Mutations in an antibody Fv modelled against a helix-turn-helix transcriptional regulator

The target was a helix-turn-helix transcriptional regulator from Alcaligenaceae.

Target sequence: MTTQETTTTNSANHNSKGDLLLARYARNCIEQHYGKLQSLSDLAALLRTDPALLDCAVQKVCGKNVASLLAETRFLAAQRLLVQSSLTLNEISAAVGFEHTSEFAVAFHDYVGVNPWSFRQSPYHEIIHVIQGDMF

Starting Fv, numbered sequentially along each chain: VH: EVQLVESGGGLVQPGGSLRLSCAASGFTSKYSVVHWVRQSPGKGLEWVARISTGRGITRYADSVKGRFTISADTSKNTAYLQMNSLRAEDTAIYYCSRLFYGDDDQEDYWGQGTLVTVSS VL: DIQMTQSPILLSASVGDRVTITCRASQDVRYDVAWYQQRTNGSPRLLIYSANRLQSGVPSRFSGSRSGTDFTLTISSLQPEDEADYYCQQDYGNPSTFGAGTKVEIK

In silico complex, binder last:
Amino acid sequence: MTTQETTTTNSANHNSKGDLLLARYARNCIEQHYGKLQSLSDLAALLRTDPALLDCAVQKVCGKNVASLLAETRFLAAQRLLVQSSLTLNEISAAVGFEHTSEFAVAFHDYVGVNPWSFRQSPYHEIIHVIQGDMF
Amino acid sequence: EVQLVESGGGLVQPGGSLRLSCAASGFTSKYSVVHWVRQSPGKGLEWVARISTGRGITRYADSVKGRFTISADTSKNTAYLQMNSLRAEDTAIYYCSRLFYGDDDQEDYWGQGTLVTVSS
Amino acid sequence: DIQMTQSPILLSASVGDRVTITCRASQDVRYDVAWYQQRTNGSPRLLIYSANRLQSGVPSRFSGSRSGTDFTLTISSLQPEDEADYYCQQDYGNPSTFGAGTKVEIK
Repeated sequence: MTTQETTTTNSANHNSKGDLLLARYARNCIEQHYGKLQSLSDLAALLRTDPALLDCAVQKVCGKNVASLLAETRFLAAQRLLVQSSLTLNEISAAVGFEHTSEFAVAFHDYVGVNPWSFRQSPYHEIIHVIQGDMF
Repeated sequence: EVQLVESGGGLVQPGGSLRLSCAASGFTSKYSVVHWVRQSPGKGLEWVARISTGRGITRYADSVKGRFTISADTSKNTAYLQMNSLRAEDTAIYYCSRLFYGDDDQEDYWGQGTLVTVSS
Repeated sequence: DIQMTQSPILLSASVGDRVTITCRASQDVRYDVAWYQQRTNGSPRLLIYSANRLQSGVPSRFSGSRSGTDFTLTISSLQPEDEADYYCQQDYGNPSTFGAGTKVEIK
């Protein structure tokens, strides 16, 4: 009941100003570099911070880990490219950071819920925001 | 040539278990979506489950959720359907299918099916 | 769950006829609809994906279209080898669902 509960309660109830700043930096960095960033380790190196500390801060503040945040950013960008351009799936997959077109297409279907051709063919071109818990 | 072969079907009592396998050969990409689809005697097709072999994302029909588990072993190029707590209404031919994406098209392959009979 | 209401259940036609099969989705599924052919004692075969894209190796007499939540498979000139069961499938919603099927018979 004593010191341990106090410590646990304080840790569980607070996002520190450090966590908020680190998560903001992470989000901004992902938004600018999602096509080249491949991992938590890459992001942590770019931000000059410990990967575990980074991922914990992002999880606390954003409700999802770095990998999920990066994936979300990539697939939102992919949807915009499918709507706004005539780029092939190969060109889009490379632009959003995938090595293989087949990997991109399968992941896009998992994330977005429709295959990339069905998405591009829709006359209304609605951007689909993935609810993290349902997709991953 | 791409081939899918299902196996593991048979006769089982209600409440029993079976594990179906879908072995693939001739594939050039490890990234695919595997579906299990079943067909009851004299009835149409019913989707059962899917798995993406890259990320391992799974989805299930409501009728099998909590009882069936889809999995894949990419090193063996094989997908599995673990079926527990089987019921008479699970009686069907079970097909596996694999969907591959190319640059400008997709390819869809189906196995021959394996029969599962659940009866007292 | 999204229902795919397929009609007709049974279609009897002559070689050379134009054949139309329809599916209505109970809610929006965008273009994420596929059509399958299943011959007697055979496995399903994909004909059309993304509502209107012809699968490689499928004859050009097969086509698909979408109008809102209504989806259509058309065989422009029925051939003897087209005698089969036909199914639509939506893969937009979770769970994915099939129509009840249409049996096409040659008179």

All structures and effects on binding described here were computed, and none was measured.

The first variant, light S50L + R53L, had weaker predicted binding than the starting design, which served as the baseline. Light Ser50 had hydrogen bonded to target Asn115 and Ser118, and light Arg53 had rested against target Trp117. Leucine cannot form side-chain hydrogen bonds, which may have contributed, but the variant could not be placed reliably on the target.

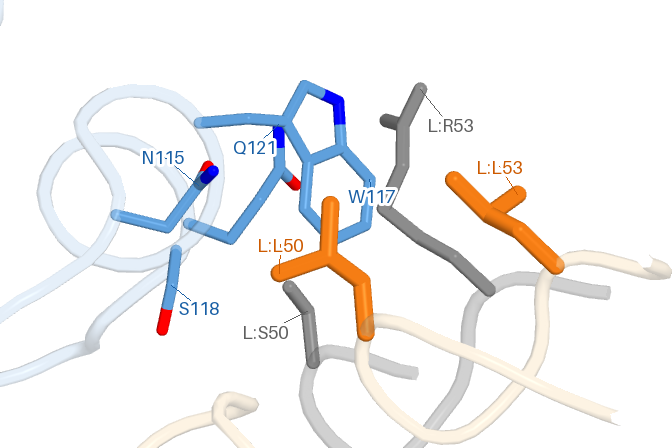
Light S50L + R53L beside target Asn115, Trp117, Ser118 and Gln121, with old side chains in gray, new ones in orange and target residues in blue. The close-ups each come from a single predicted structure, whose polar contacts are dashed; some don't hold up in repeat predictions, and the text doesn't count them.

Light R30D + N52D weakened predicted binding. In CDR-L1, Arg30 had grazed target Glu126 and Ile128, whereas Asp30 lay against target Val114. In CDR-L2, Asp52 kept the hydrogen bond that Asn52 had made to target Gln121. The added negative charge may have been unfavorable near Glu126, though neither mutation was tested alone.

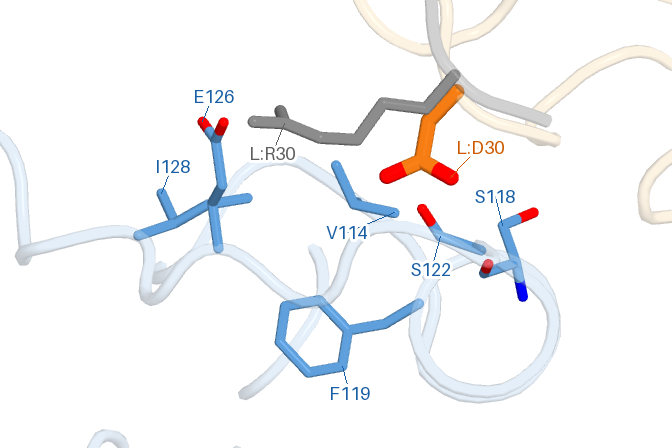
Light R30D with target Val114, Ser118, Glu126 and Ile128.

With heavy Y101S + D104M, predicted binding was weaker than the baseline's. Tyr101 in CDR-H3 had covered target Ala105, Val106 and Asn115, while heavy Asp104 had only brushed target Trp117. No dependable model of the complex emerged, but serine was probably too small to cover the surface that the aromatic ring had occupied.

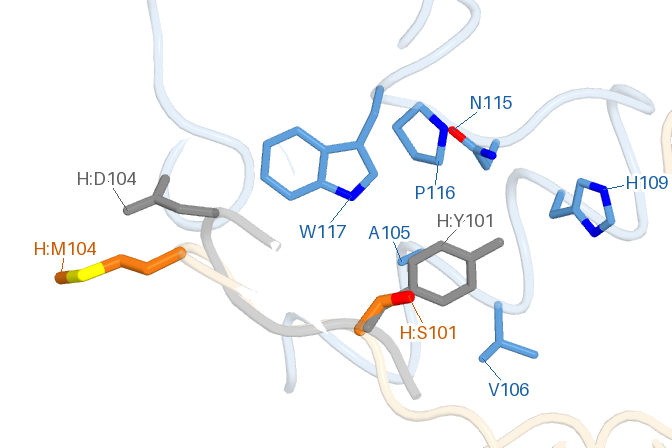
Heavy Y101S + D104M with target Ala105, Val106, Asn115 and Trp117.

Heavy D105L + light D91L gave much weaker predicted binding and an uncertain binding orientation. Both aspartates had made only marginal contact, heavy Asp105 with target Trp117 and light Asp91 with target His109 and Gly113. These contacts did not explain so large an effect.

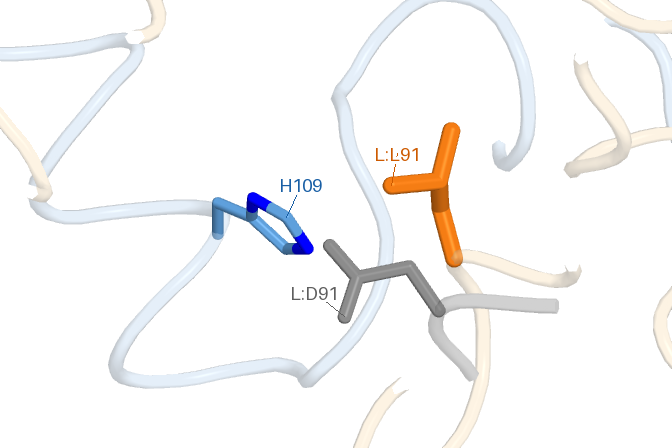
Light D91L near target His109, with the variant overlaid on the baseline's pose.

Predicted binding was much weaker for heavy S32N + light R53G, whose position on the target was unresolved. Heavy Ser32 in CDR-H1 had lain just within reach of target Val106. Glycine removed the light-chain side chain that had met target Trp117, a plausible cost, although the bulkier heavy Asn32 could also have contributed.

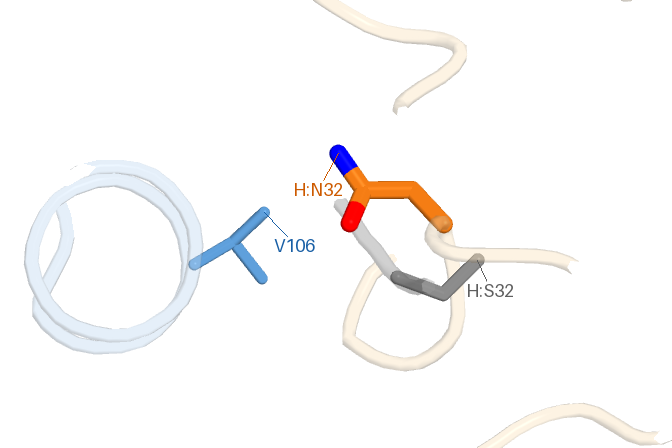
Heavy S32N near target Val106, with the variant overlaid on the baseline's pose.

Heavy Q106L + light D32E strengthened predicted binding and became the baseline. Light Asp32 in CDR-L1 had simply leaned on target Ser118. Glu32, longer by a methylene group, hydrogen bonded to target His109, Asn115 and Ser118 and to the Asn115 backbone, and also lay against Val114. The extra reach apparently brought its carboxylate into a cluster of hydrogen bond donors. Heavy Gln106 had skimmed target Asn115 and Trp117, and Leu106 remained in faint contact with Trp117. Elsewhere, heavy Arg55 gained a salt bridge to target Glu103, and heavy Asp103 gained hydrogen bonds to target Thr88 and the Leu89 backbone. The contacts pointed to Glu32 as a likely contributor, but its effect was not isolated.

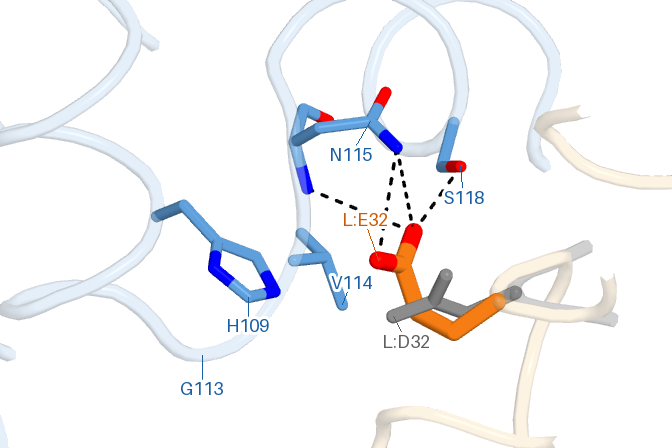
Light D32E with target His109, Val114, Asn115 and Ser118.

The variant carrying heavy R55N + light P95K had stronger predicted binding and was carried forward. In CDR-H2, the Arg55 salt bridge to target Glu103 gave way to a hydrogen bond from Asn55 to target Asp110. The short amide thus joined heavy Arg50 and Ser52 around the same carboxylate, which may have suited the site better than a long, flexible arginine. Neither proline nor lysine at light position 95 made persistent contact with the target, so any effect there was presumably indirect. Heavy Phe100 gained contact with target Ser102, and the light Asp91 backbone hydrogen bonded to target His109.

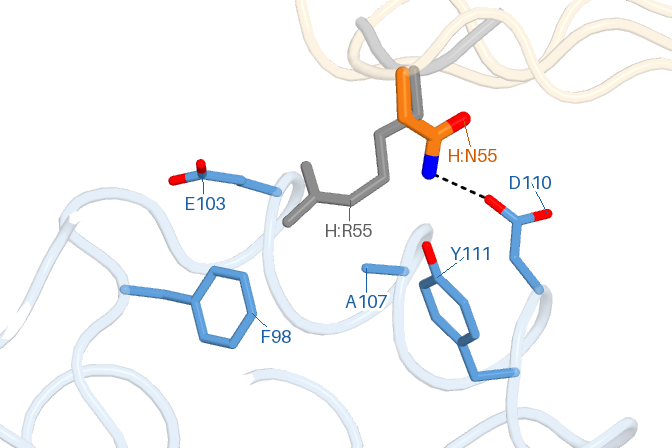
Heavy R55N with target Glu103, Ala107, Asp110 and Tyr111.

Stronger binding was predicted for heavy D108S + light R30L, which became the next baseline. Light Arg30 had by then settled against target Val114, and Leu30 extended that contact to target Glu126 and Ile127. A hydrophobic side chain seemed better matched to the valine and isoleucine than either arginine or the aspartate tried earlier. Light Arg66, in the framework, formed a salt bridge with Glu126, and light Tyr92 met target Phe136, although light Asp28 came close to the like charge of Glu126. Heavy position 108 had no steady contact before or after, and its share of the gain was unknown.

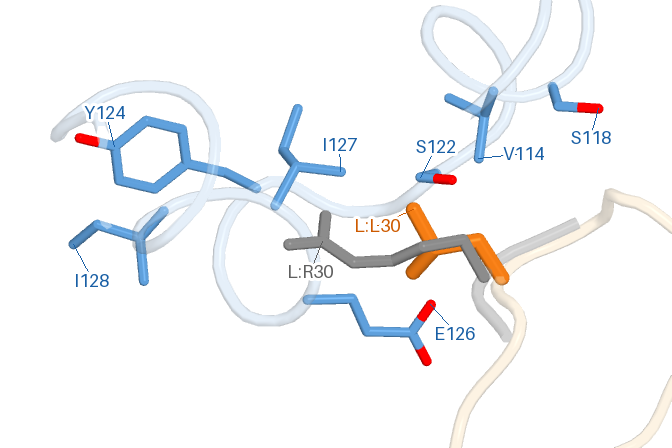
Light R30L with target Val114, Glu126, Ile127 and Ile128.

Heavy Y101L + light D91W made predicted binding much weaker. Heavy Tyr101 had spanned target Ser102, Ala105, Val106, Asn115 and Trp117. Leu101 kept a backbone hydrogen bond to Ser102 but lay against only Ala105 and Trp117, suggesting that it could not replace the broad ring. Light Trp91 retained the backbone hydrogen bond to target His109, yet its bulk may have disturbed neighboring loops. Light Leu30 lost contact with target Val114 and Ile127.

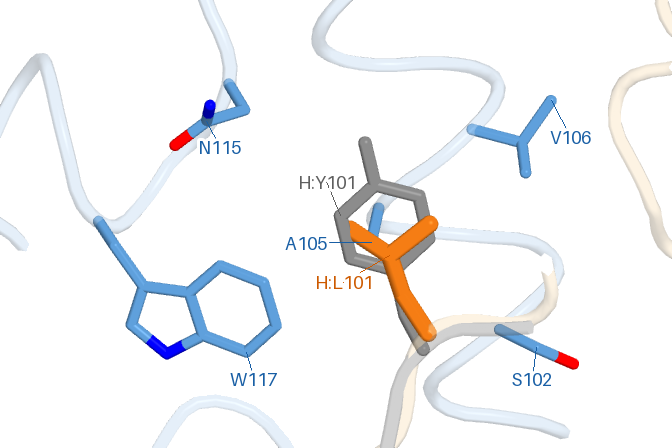
Heavy Y101L with target Ser102, Ala105, Val106, Asn115 and Trp117.

For heavy S52R + light D91E, predicted binding was weaker. Heavy Ser52 had hydrogen bonded to target Asp110, whereas Arg52 lay across Val106, Ala107 and Asp110 without forming a salt bridge. Heavy Asn55 also lost its bond to Asp110, so the arginine may have crowded a site suited to small polar groups. Light Glu91 preserved the backbone bond to target His109.

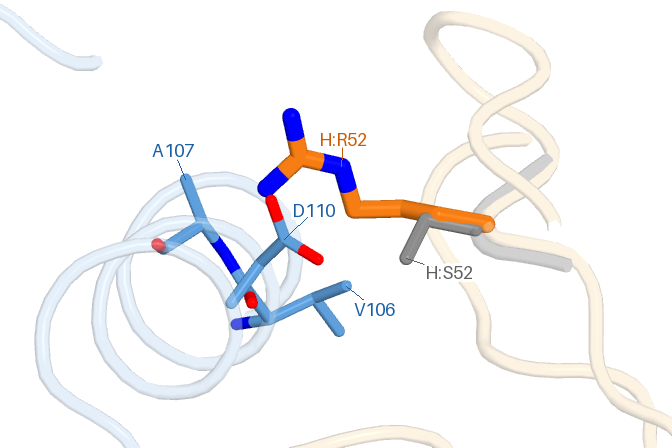
Heavy S52R with target Val106, Ala107 and Asp110.

Heavy V33Y + light S50Y bound much more weakly in the prediction. Heavy Val33 had touched target Val106, and Tyr33 added contacts and hydrogen bonds with His109 and Asp110 and a bond to the Val106 backbone. However, heavy Arg50 lost its bond to His109, and heavy Tyr101 lost contact with target Trp117. Light Tyr50 lay against target Asn115 and Trp117 and kept a bond to Asn115, but lacked the bonds that Ser50 had made to Ser118 and Gln121. The large rings seemed to make new contacts at the expense of better ones.

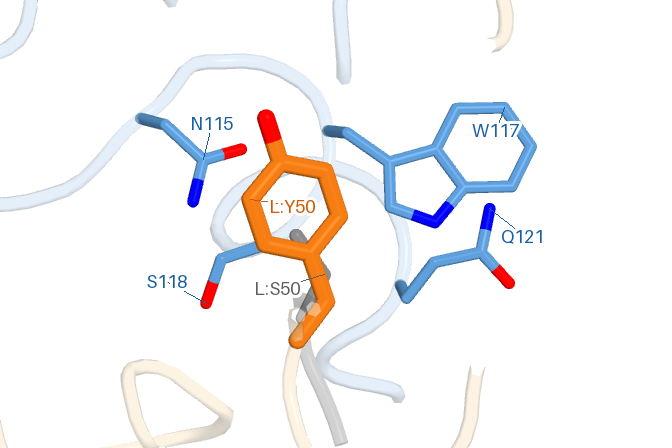
Light S50Y with target Asn115, Trp117, Ser118 and Gln121.

Weaker binding was predicted for light R53S + G93A. Unlike Arg53, Ser53 made no lasting contact with target Trp117, consistent with a need for a long side chain there. In CDR-L3, Ala93 kept the backbone hydrogen bond that Gly93 had made to target Gly113. Heavy Tyr31 and Tyr101 lost their backbone bonds to target Ser102, although heavy Ser29 gained a bond to it, suggesting a small shift across the interface.

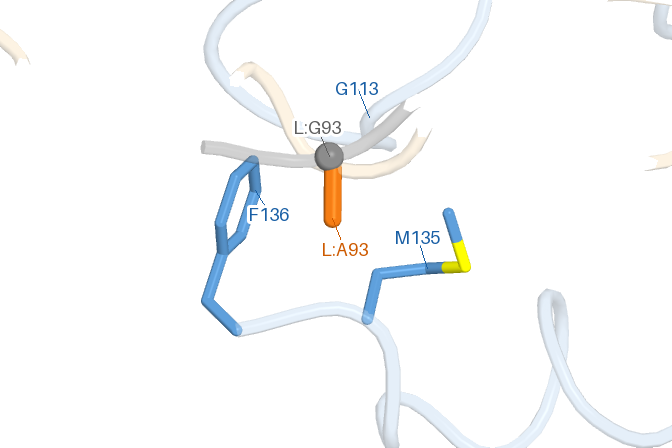
Light G93A with target Gly113, Met135 and Phe136.

Heavy S108I + light K95P, which restored the original proline, weakened predicted binding. Neither position contacted the target consistently in either design, so direct contacts offered no explanation. Heavy Arg50 lost its bond to target His109 and heavy Asp103 its bond to the target Leu89 backbone, while light Tyr92 gained one to target His129. A change in loop shape was a possible cause.

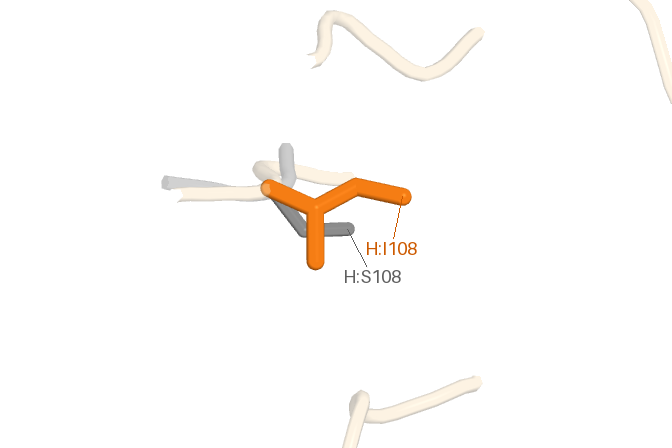
Heavy S108I, with no target residue near enough to be drawn.

Predicted binding became much weaker with heavy D103G + light D91Y, and no trustworthy bound arrangement was obtained. Heavy Asp103 had lain against target Asn90 and hydrogen bonded to the backbone of Leu89 and Asn90, which glycine had no side chain to reach. Light Asp91 had bonded to target His109 through its backbone. Every replacement of that aspartate accompanied weaker predicted binding, but always alongside another mutation.

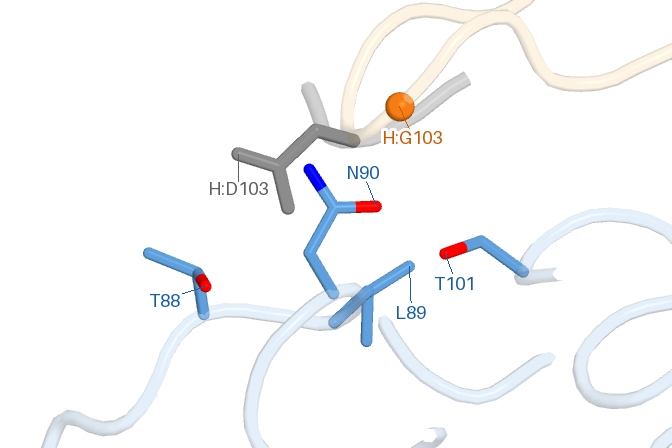
Heavy D103G with target Thr88, Leu89, Asn90 and Thr101.

The best design carried heavy R55N + Q106L + D108S and light R30L + D32E + P95K. Its interface was modelled with confidence, and its predicted binding was much stronger than that of the starting Fv.

Final sequence: VH: EVQLVESGGGLVQPGGSLRLSCAASGFTSKYSVVHWVRQSPGKGLEWVARISTGNGITRYADSVKGRFTISADTSKNTAYLQMNSLRAEDTAIYYCSRLFYGDDDLESYWGQGTLVTVSS VL: DIQMTQSPILLSASVGDRVTITCRASQDVLYEVAWYQQRTNGSPRLLIYSANRLQSGVPSRFSGSRSGTDFTLTISSLQPEDEADYYCQQDYGNKSTFGAGTKVEIK

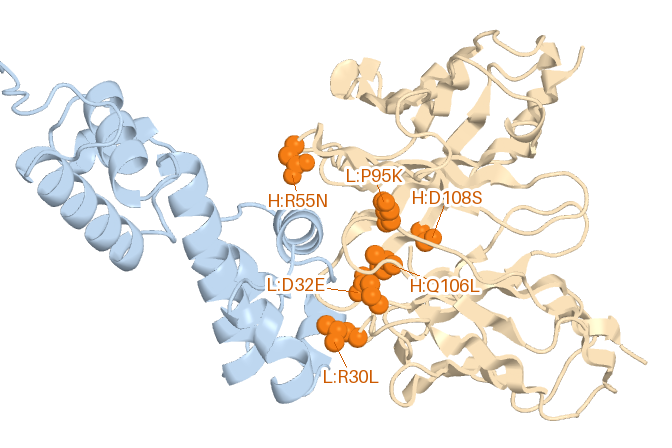
The final complex, with the target in pale blue, the Fv in pale orange and side chains that differ from the start as orange spheres.

Although paired mutations left individual contributions uncertain, the predictions favored two polar networks flanked by packing contacts. Target Asp110 was best served by heavy Arg50 together with small hydrogen bond donors, Ser52 and Asn55. Target His109, Asn115 and Ser118 suited the reach of glutamate at light position 32, with a small serine at light 50 bonding to Asn115, Ser118 and Gln121. Around these networks, the predictions favored a broad aromatic ring at heavy 101 over target Ala105 and Val106, arginine at light 53 against Trp117, leucine at light 30 against Val114 and Ile127, and aspartate at heavy 103 facing the Leu89 and Asn90 backbone. They argued against bulky residues at heavy 33 and 52 or light 50, smaller ones at heavy 101 and 103 or light 53, negative charge at light 30, and replacement of light Asp91.